Researcher: The target is a polymerase beta nucleotidyltransferase domain-containing protein from Candidatus Woesearchaeota: MDTGTAFTIQVKISHIVFAKRLIAKFKYNLNIGYNNPMMITMKQLFQERKARKIFGKKEVEIILKQLENMPLTQSEKNRLSRDIRPKLEFIRELSQFKDEFRLEKNQSNKKLMESAVAEILNDELKDRIHAVLLFGSFADNTSTPHSDIDLCVVFDKDITAREATLFRMRVLGRVPEKVDVQVFNALPQKIKVEIAKNHRVLFRAGAYDNVLFTIRHIKDQDYFIRMRDIFGAEA

The starting design is a 77-residue minibinder: SKYSIEEDPETRILTVTAEPDGLEEAYFELQRRVDELRRSGPDDEEREARINAYMLAMLFVLEEIARREREERRRRQ

Here is the predicted structure of the unmutated complex.
């Protein structure tokens, strides 16, 4: 049982690739929409039973031969160019419309979001909340049934680190485990930038201006590029 | 003290240890150190690497606090 024991964590300080991997891994842990932290190989993917729902037995054999650099016959080369590659390109194009074929209605997730926002707005710090934002896979429409609902609370600039931490502790104890609640003011700068680029506003106080919020959290060198994207995407 | 936050300069490993009643204080001290790092030195890869490591430690500490709160709530019901 962990409640009466000491907690220890070790983090390696790394300059380049390790730091980027840590940030990517951390983002993955906040957003279940990403698969496991190890990349599945193409060979492993085509060994799964679901590959045969899309590709015939001989097509899978040709694909595996190609991945292992084995020689292909002229007939196999013809099938690769005429059948396999066009199918892959079509699947790539079709994937942008995957939400058209969702089997599950999002009604239970919507209720979880609404309940979580209600818990957030029932907290003792409610009058200092400027906005509640949806980010991650639910905001960019890449969610799966296993995705977490990622919420981020924006407080006024006077909130202290202690107040933000205590708020998160209280709220995380009251919402379902599927809901992750972050305090924007306390997040790493790279995460703040990612949220500012792609989010939906679930609640705002009357003084909150989402365009100004977004601009303030994008780095200076990005302002002109992001301004055009933001105004082009939001009328 | 009910927590410790130490770097090993040879291994470059940041170690955070906290008793159950020191987790909150450990979180606040990590935040204070991040704030100092943001105010000091050039914005280079070393500063960024240190800030990222400290912020990752903060998030693990916060997750552990939340995990323990959820477990306590479950036991009361």

What is the site like?

Modeller: It includes a target strand, F7 to K12, its flanking loops, and a helical stretch where hydrophobic L166, M169 and L172 lie among arginines. All structures and changes in binding here are computed predictions, with no measurement to confirm them.

Researcher: What does L62Q+R70A do in the binder's second helix?

Modeller: Predicted binding is essentially unchanged. A hydrophobic side chain turns polar and a positive charge goes, but neither this design nor the start can be placed reliably on the target. The start remains the best design so far.

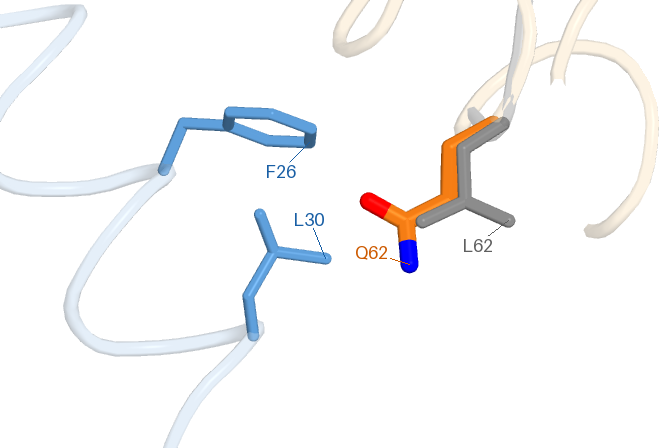
L62Q near target F26 and L30, with the old binder overlaid on the new pose, the old side chain gray, the new one orange and target residues blue. Throughout, dashed lines are the polar contacts of just the one model drawn; the discussion ignores those that don't recur across predictions.

Researcher: And I65T, in the same helix?

Modeller: It makes no appreciable difference to predicted binding and is dropped. Threonine is smaller and more polar, and the binder's position stays uncertain.

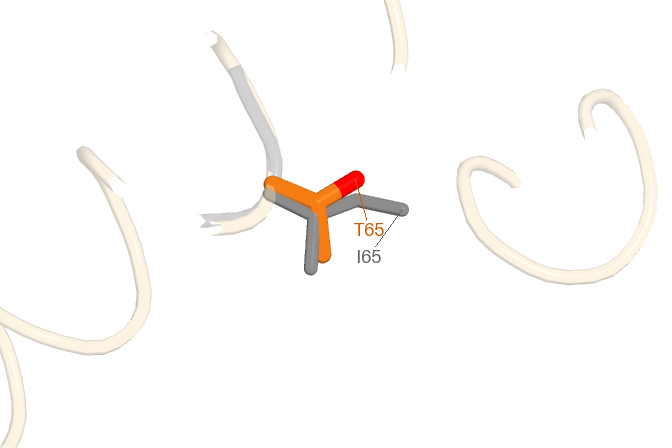
I65T, with the old binder overlaid on the new pose and no target residue close enough to draw.

Researcher: What about E71D+R75Y, near that helix's end?

Modeller: Again, predicted binding is about the same. Shortening an acid and swapping arginine for an aromatic ring yields no dependable pose, and neither is kept.

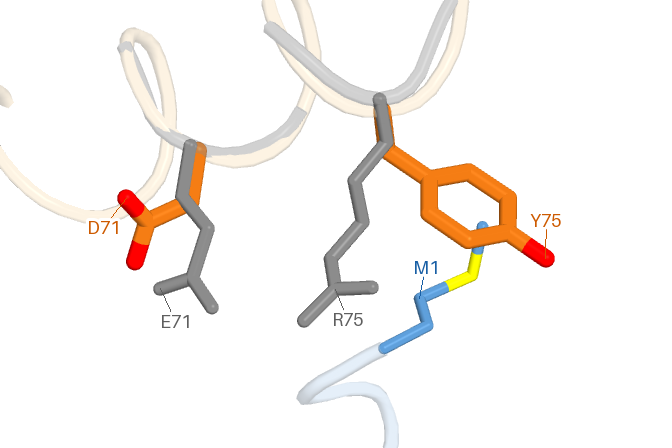
E71D+R75Y with target M1, the old binder overlaid on the new pose.

Researcher: How does T11E+F28L+E69R fare?

Modeller: It is predicted to bind much like the start, which stays in place. The mutations span a loop and both helices, but the model is too uncertain to assign them contacts.

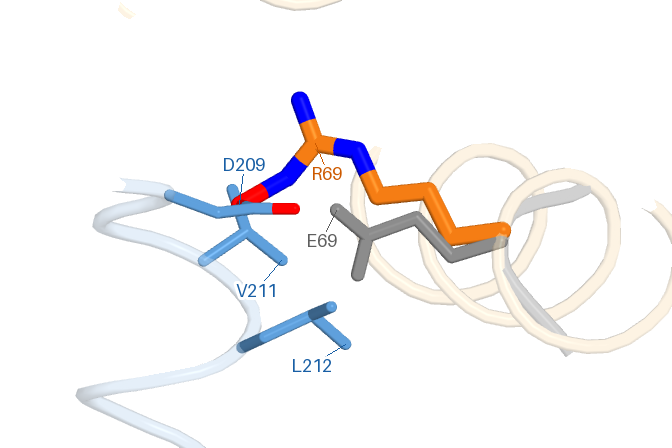
E69R with target D209, V211 and L212, the old binder overlaid on the new pose.

Researcher: And L56W?

Modeller: Predicted binding is effectively unchanged. A bulky ring here on the second helix does not settle the pose, so leucine stays.

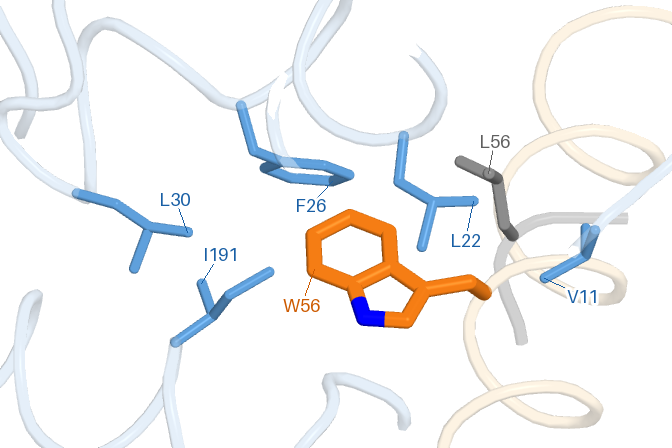
L56W with target V11, L22, F26, L30 and I191.

Researcher: What happens with L59E+L62F+R73Y, all in the second helix?

Modeller: Predicted binding is improved, making this the best design so far. A defined pose emerges, with binder F62 against target R168, M169 and L172, and binder Y73 against target R174. The rings plausibly suit these hydrophobic side chains and arginine stems. Binder E59 has no consistent partner, though no mutation can be credited alone.

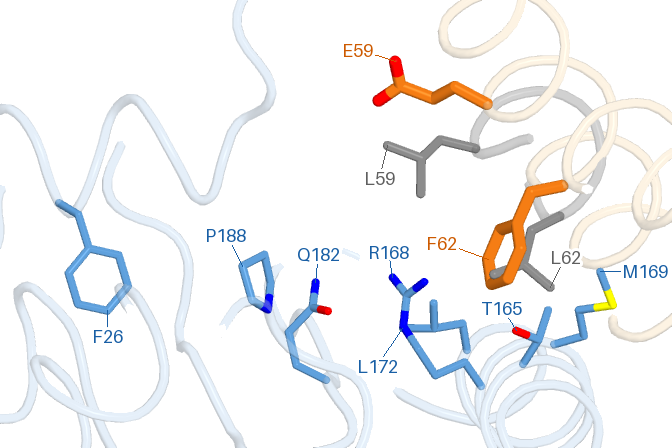
L62F+L59E with target residues including T165, R168, M169 and L172.

Researcher: What does I65T+E69R do on that background?

Modeller: This design is predicted to bind more tightly, and both mutations carry forward. Binder T65 retains isoleucine's contact with target M169, while R69 rests against target R170, where glutamate only grazed M169. Elsewhere, binder T11 gains a backbone hydrogen bond to target K12, and binder R70 meets target E177. Both mutations appeared earlier without benefit, so they may need each other or an established pose.

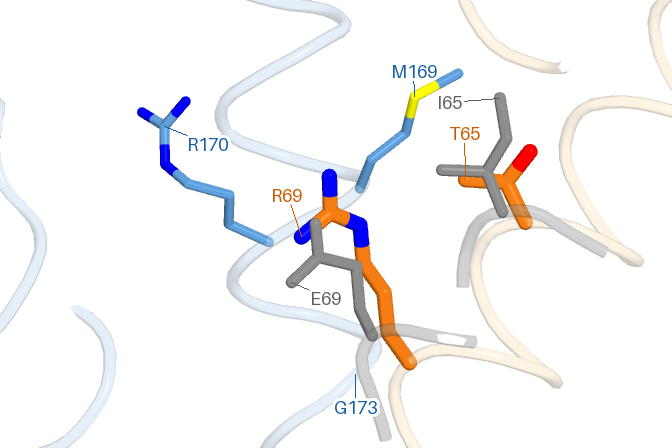
E69R+I65T with target M169, R170 and G173.

Researcher: What about T11D+Y73Q?

Modeller: Predicted binding is greatly reduced, so both are discarded. Previously, binder T11 bonded from its loop to target K12, and Y73 lay against target R174; now the whole pose is uncertain. Losing the ring, charging the loop, or both could be responsible.

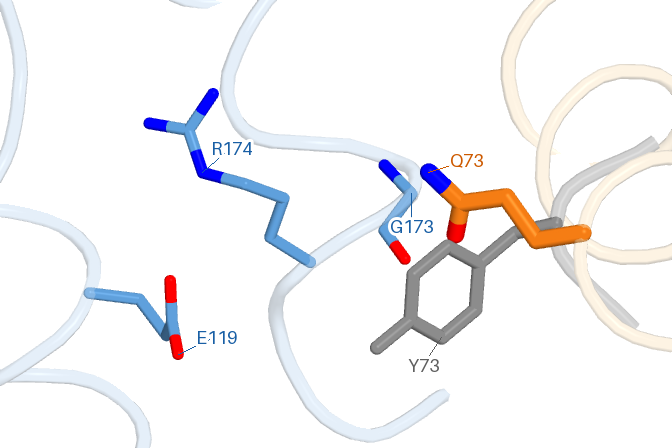
Y73Q with target E119, G173 and R174.

Researcher: And E7D+V16K+R70L+R75Q?

Modeller: It is predicted to bind far more weakly than the best design so far, and has no reliable placement. Beforehand, binder E7 touched target I13, binder V16 paired with target I9, and binder R75 had no regular partner. Binder R70 formed a salt bridge with target E177 and a hydrogen bond to the L172 backbone. Leucine's side chain can make neither, and lysine at 16 brings charge to a hydrophobic contact, so both are plausible causes.

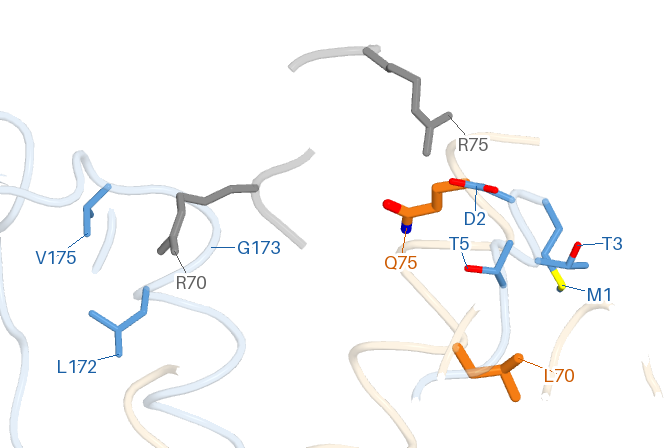
R70L+R75Q overlaid on the earlier design's pose, with target residues including L172, G173 and V175.

Researcher: How about E7T+R50A+E64H?

Modeller: Predicted binding is reduced, and none is retained. In the binder's first strand, T7 makes less contact with target I13 than glutamate did. Position 50 still only brushes that residue, and 64 still meets target F7, now joined by binder V61. Binder T11 loses its bond to target K12, and binder P20 and R68 lose target T5, suggesting a looser hold at both ends of the target strand.

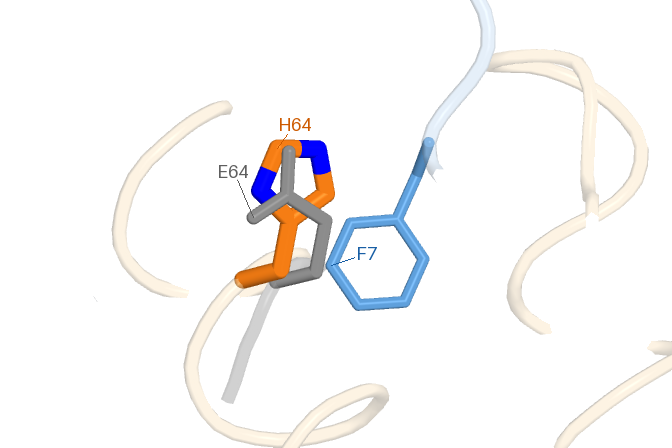
E64H with target F7.

Researcher: What does A66V do alone?

Modeller: It improves predicted binding and gives a new best design so far. On the second helix, alanine only just reached target L172 and G173, whereas valine sits against L172. The added hydrophobic bulk probably fills space there, outweighing lost contacts between binder T17 and target T8, and binder L56 and target F18.

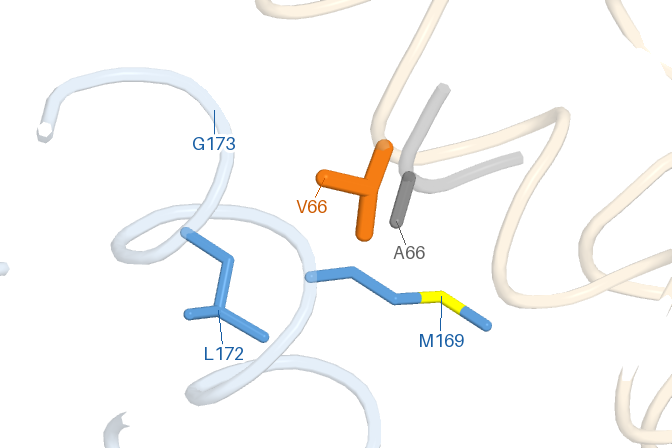
A66V with target M169, L172 and G173.

Researcher: And V16L+F62G+T65I?

Modeller: This one is predicted to bind more weakly and is set aside. In the binder's second strand, L16 keeps its pairing with target I9 and adds target F7, while I65 still meets target M169. But binder F62 covered target T165, R168, M169 and L172, and glycine merely skims M169, which binder E24 also loses. Removing the ring is the likeliest cost, despite gains such as a hydrogen bond from binder Y73 to target E119.

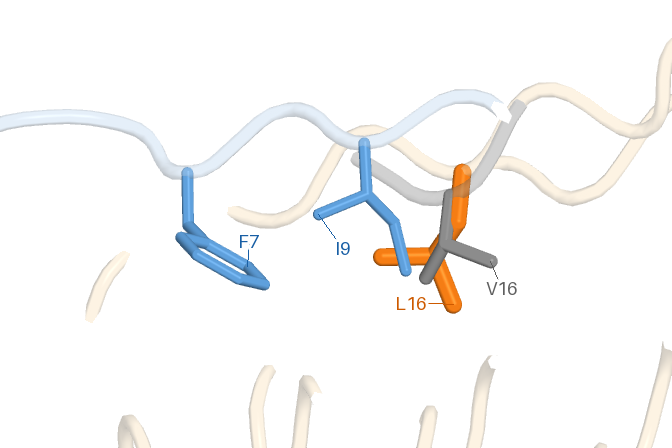
V16L with target F7 and I9.

Researcher: What comes of I13L+F28A+R67E?

Modeller: Predicted binding falls sharply, so the best design so far stands. Binder residue 13 shifts its contact from target Q10 to K12. In the first helix, F28 lay across target R162, T165 and L166, while alanine scarcely reaches R162. Binder R67 grazed target D2, whereas E67 sits near the like-charged target E177. Lost packing and repulsion may both contribute, along with binder R70 losing its bond to the target V175 backbone.

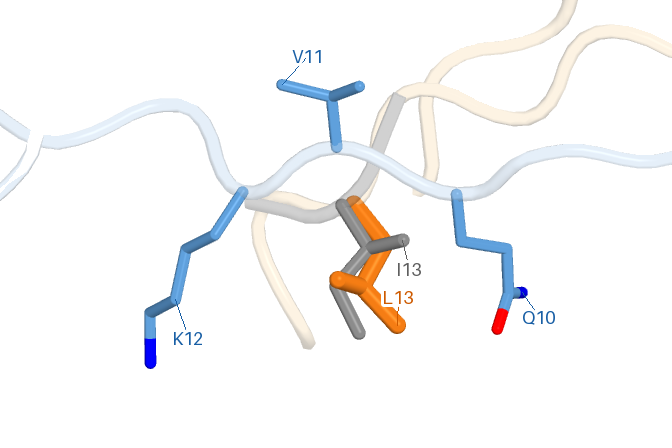
I13L with target Q10, V11 and K12.

Researcher: What about M55E+L56E+A57G+E63Q, in the second helix?

Modeller: Predicted binding is improved, and all four are kept. Binder positions 55 and 63 have no lasting contact before or after. E56 meets target V11 as leucine did, and G57 brushes target I9 and V11, where alanine brushed only V11. Binder T17 regains its hydrogen bond to target T8, but the contacts do not clearly explain the gain.

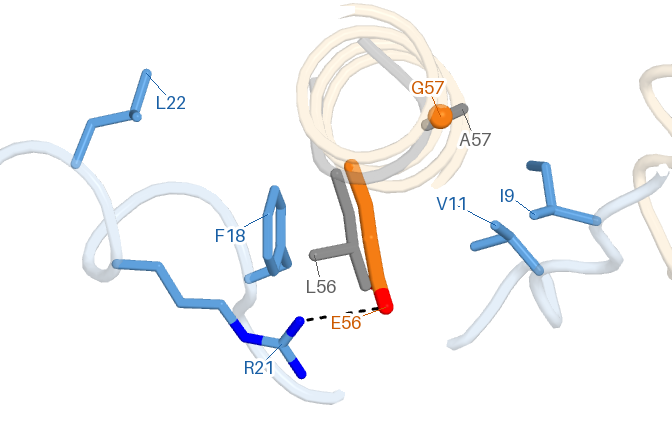
L56E+A57G with target I9, V11, F18, R21 and L22.

Researcher: And L14F+E46L+A53I+E56Q?

Modeller: The prediction is weaker binding, so these are dropped. Binder F14 keeps the backbone bond to target V11 but loses leucine's packing there, and Q56 also leaves V11. Binder I53 adds target I16 to its contact with target I13, while L46 trades a faint contact with target H15 for one with target I13. Binder R12 loses a hydrogen bond to that residue's backbone. Uncovering target V11 may be the main cost.

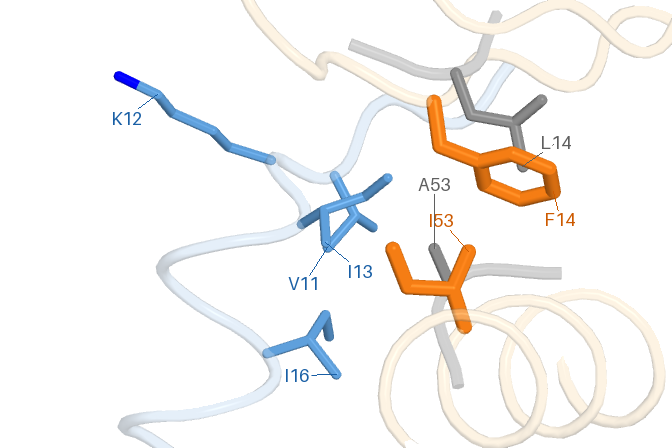
A53I+L14F with target V11, K12, I13 and I16.

Researcher: Which design is best overall?

Modeller: The one carrying M55E+L56E+A57G+L59E+L62F+E63Q+I65T+A66V+E69R+R73Y, predicted to bind far more tightly than the start: SKYSIEEDPETRILTVTAEPDGLEEAYFELQRRVDELRRSGPDDEEREARINAYEEGMEFVFQETVRRRREEYRRRQ

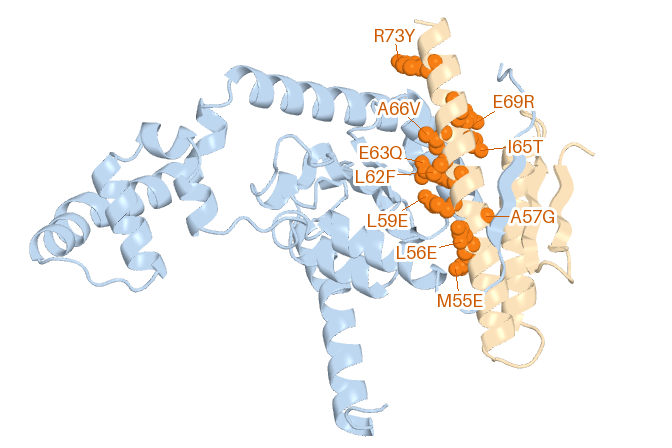
The final complex, with the target pale blue, the binder pale orange and side chains that differ from the start as orange spheres.

Researcher: What does this target want from a binder?

Modeller: The predictions favor holding both its strand and its helix. Binder R12, L14, V16 and A18 pair backbone to backbone with target I13, V11, I9 and F7, while aliphatic side chains at binder 14 and 16, together with F60, cover target V11 and I9.

Along the target helix, they favor aromatic rings at binder 28, 62 and 73, and valine at 66 against target L172. Binder T65 and R69 meet target M169, and an arginine at 70 reaches both target E177 and the nearby backbone.

They argue against removing those rings or that arginine, putting charge at binder 16, uncovering target V11, or placing an acid near target E177. Those cautions are inferences from combined mutations; only A66V shows a predicted gain on its own.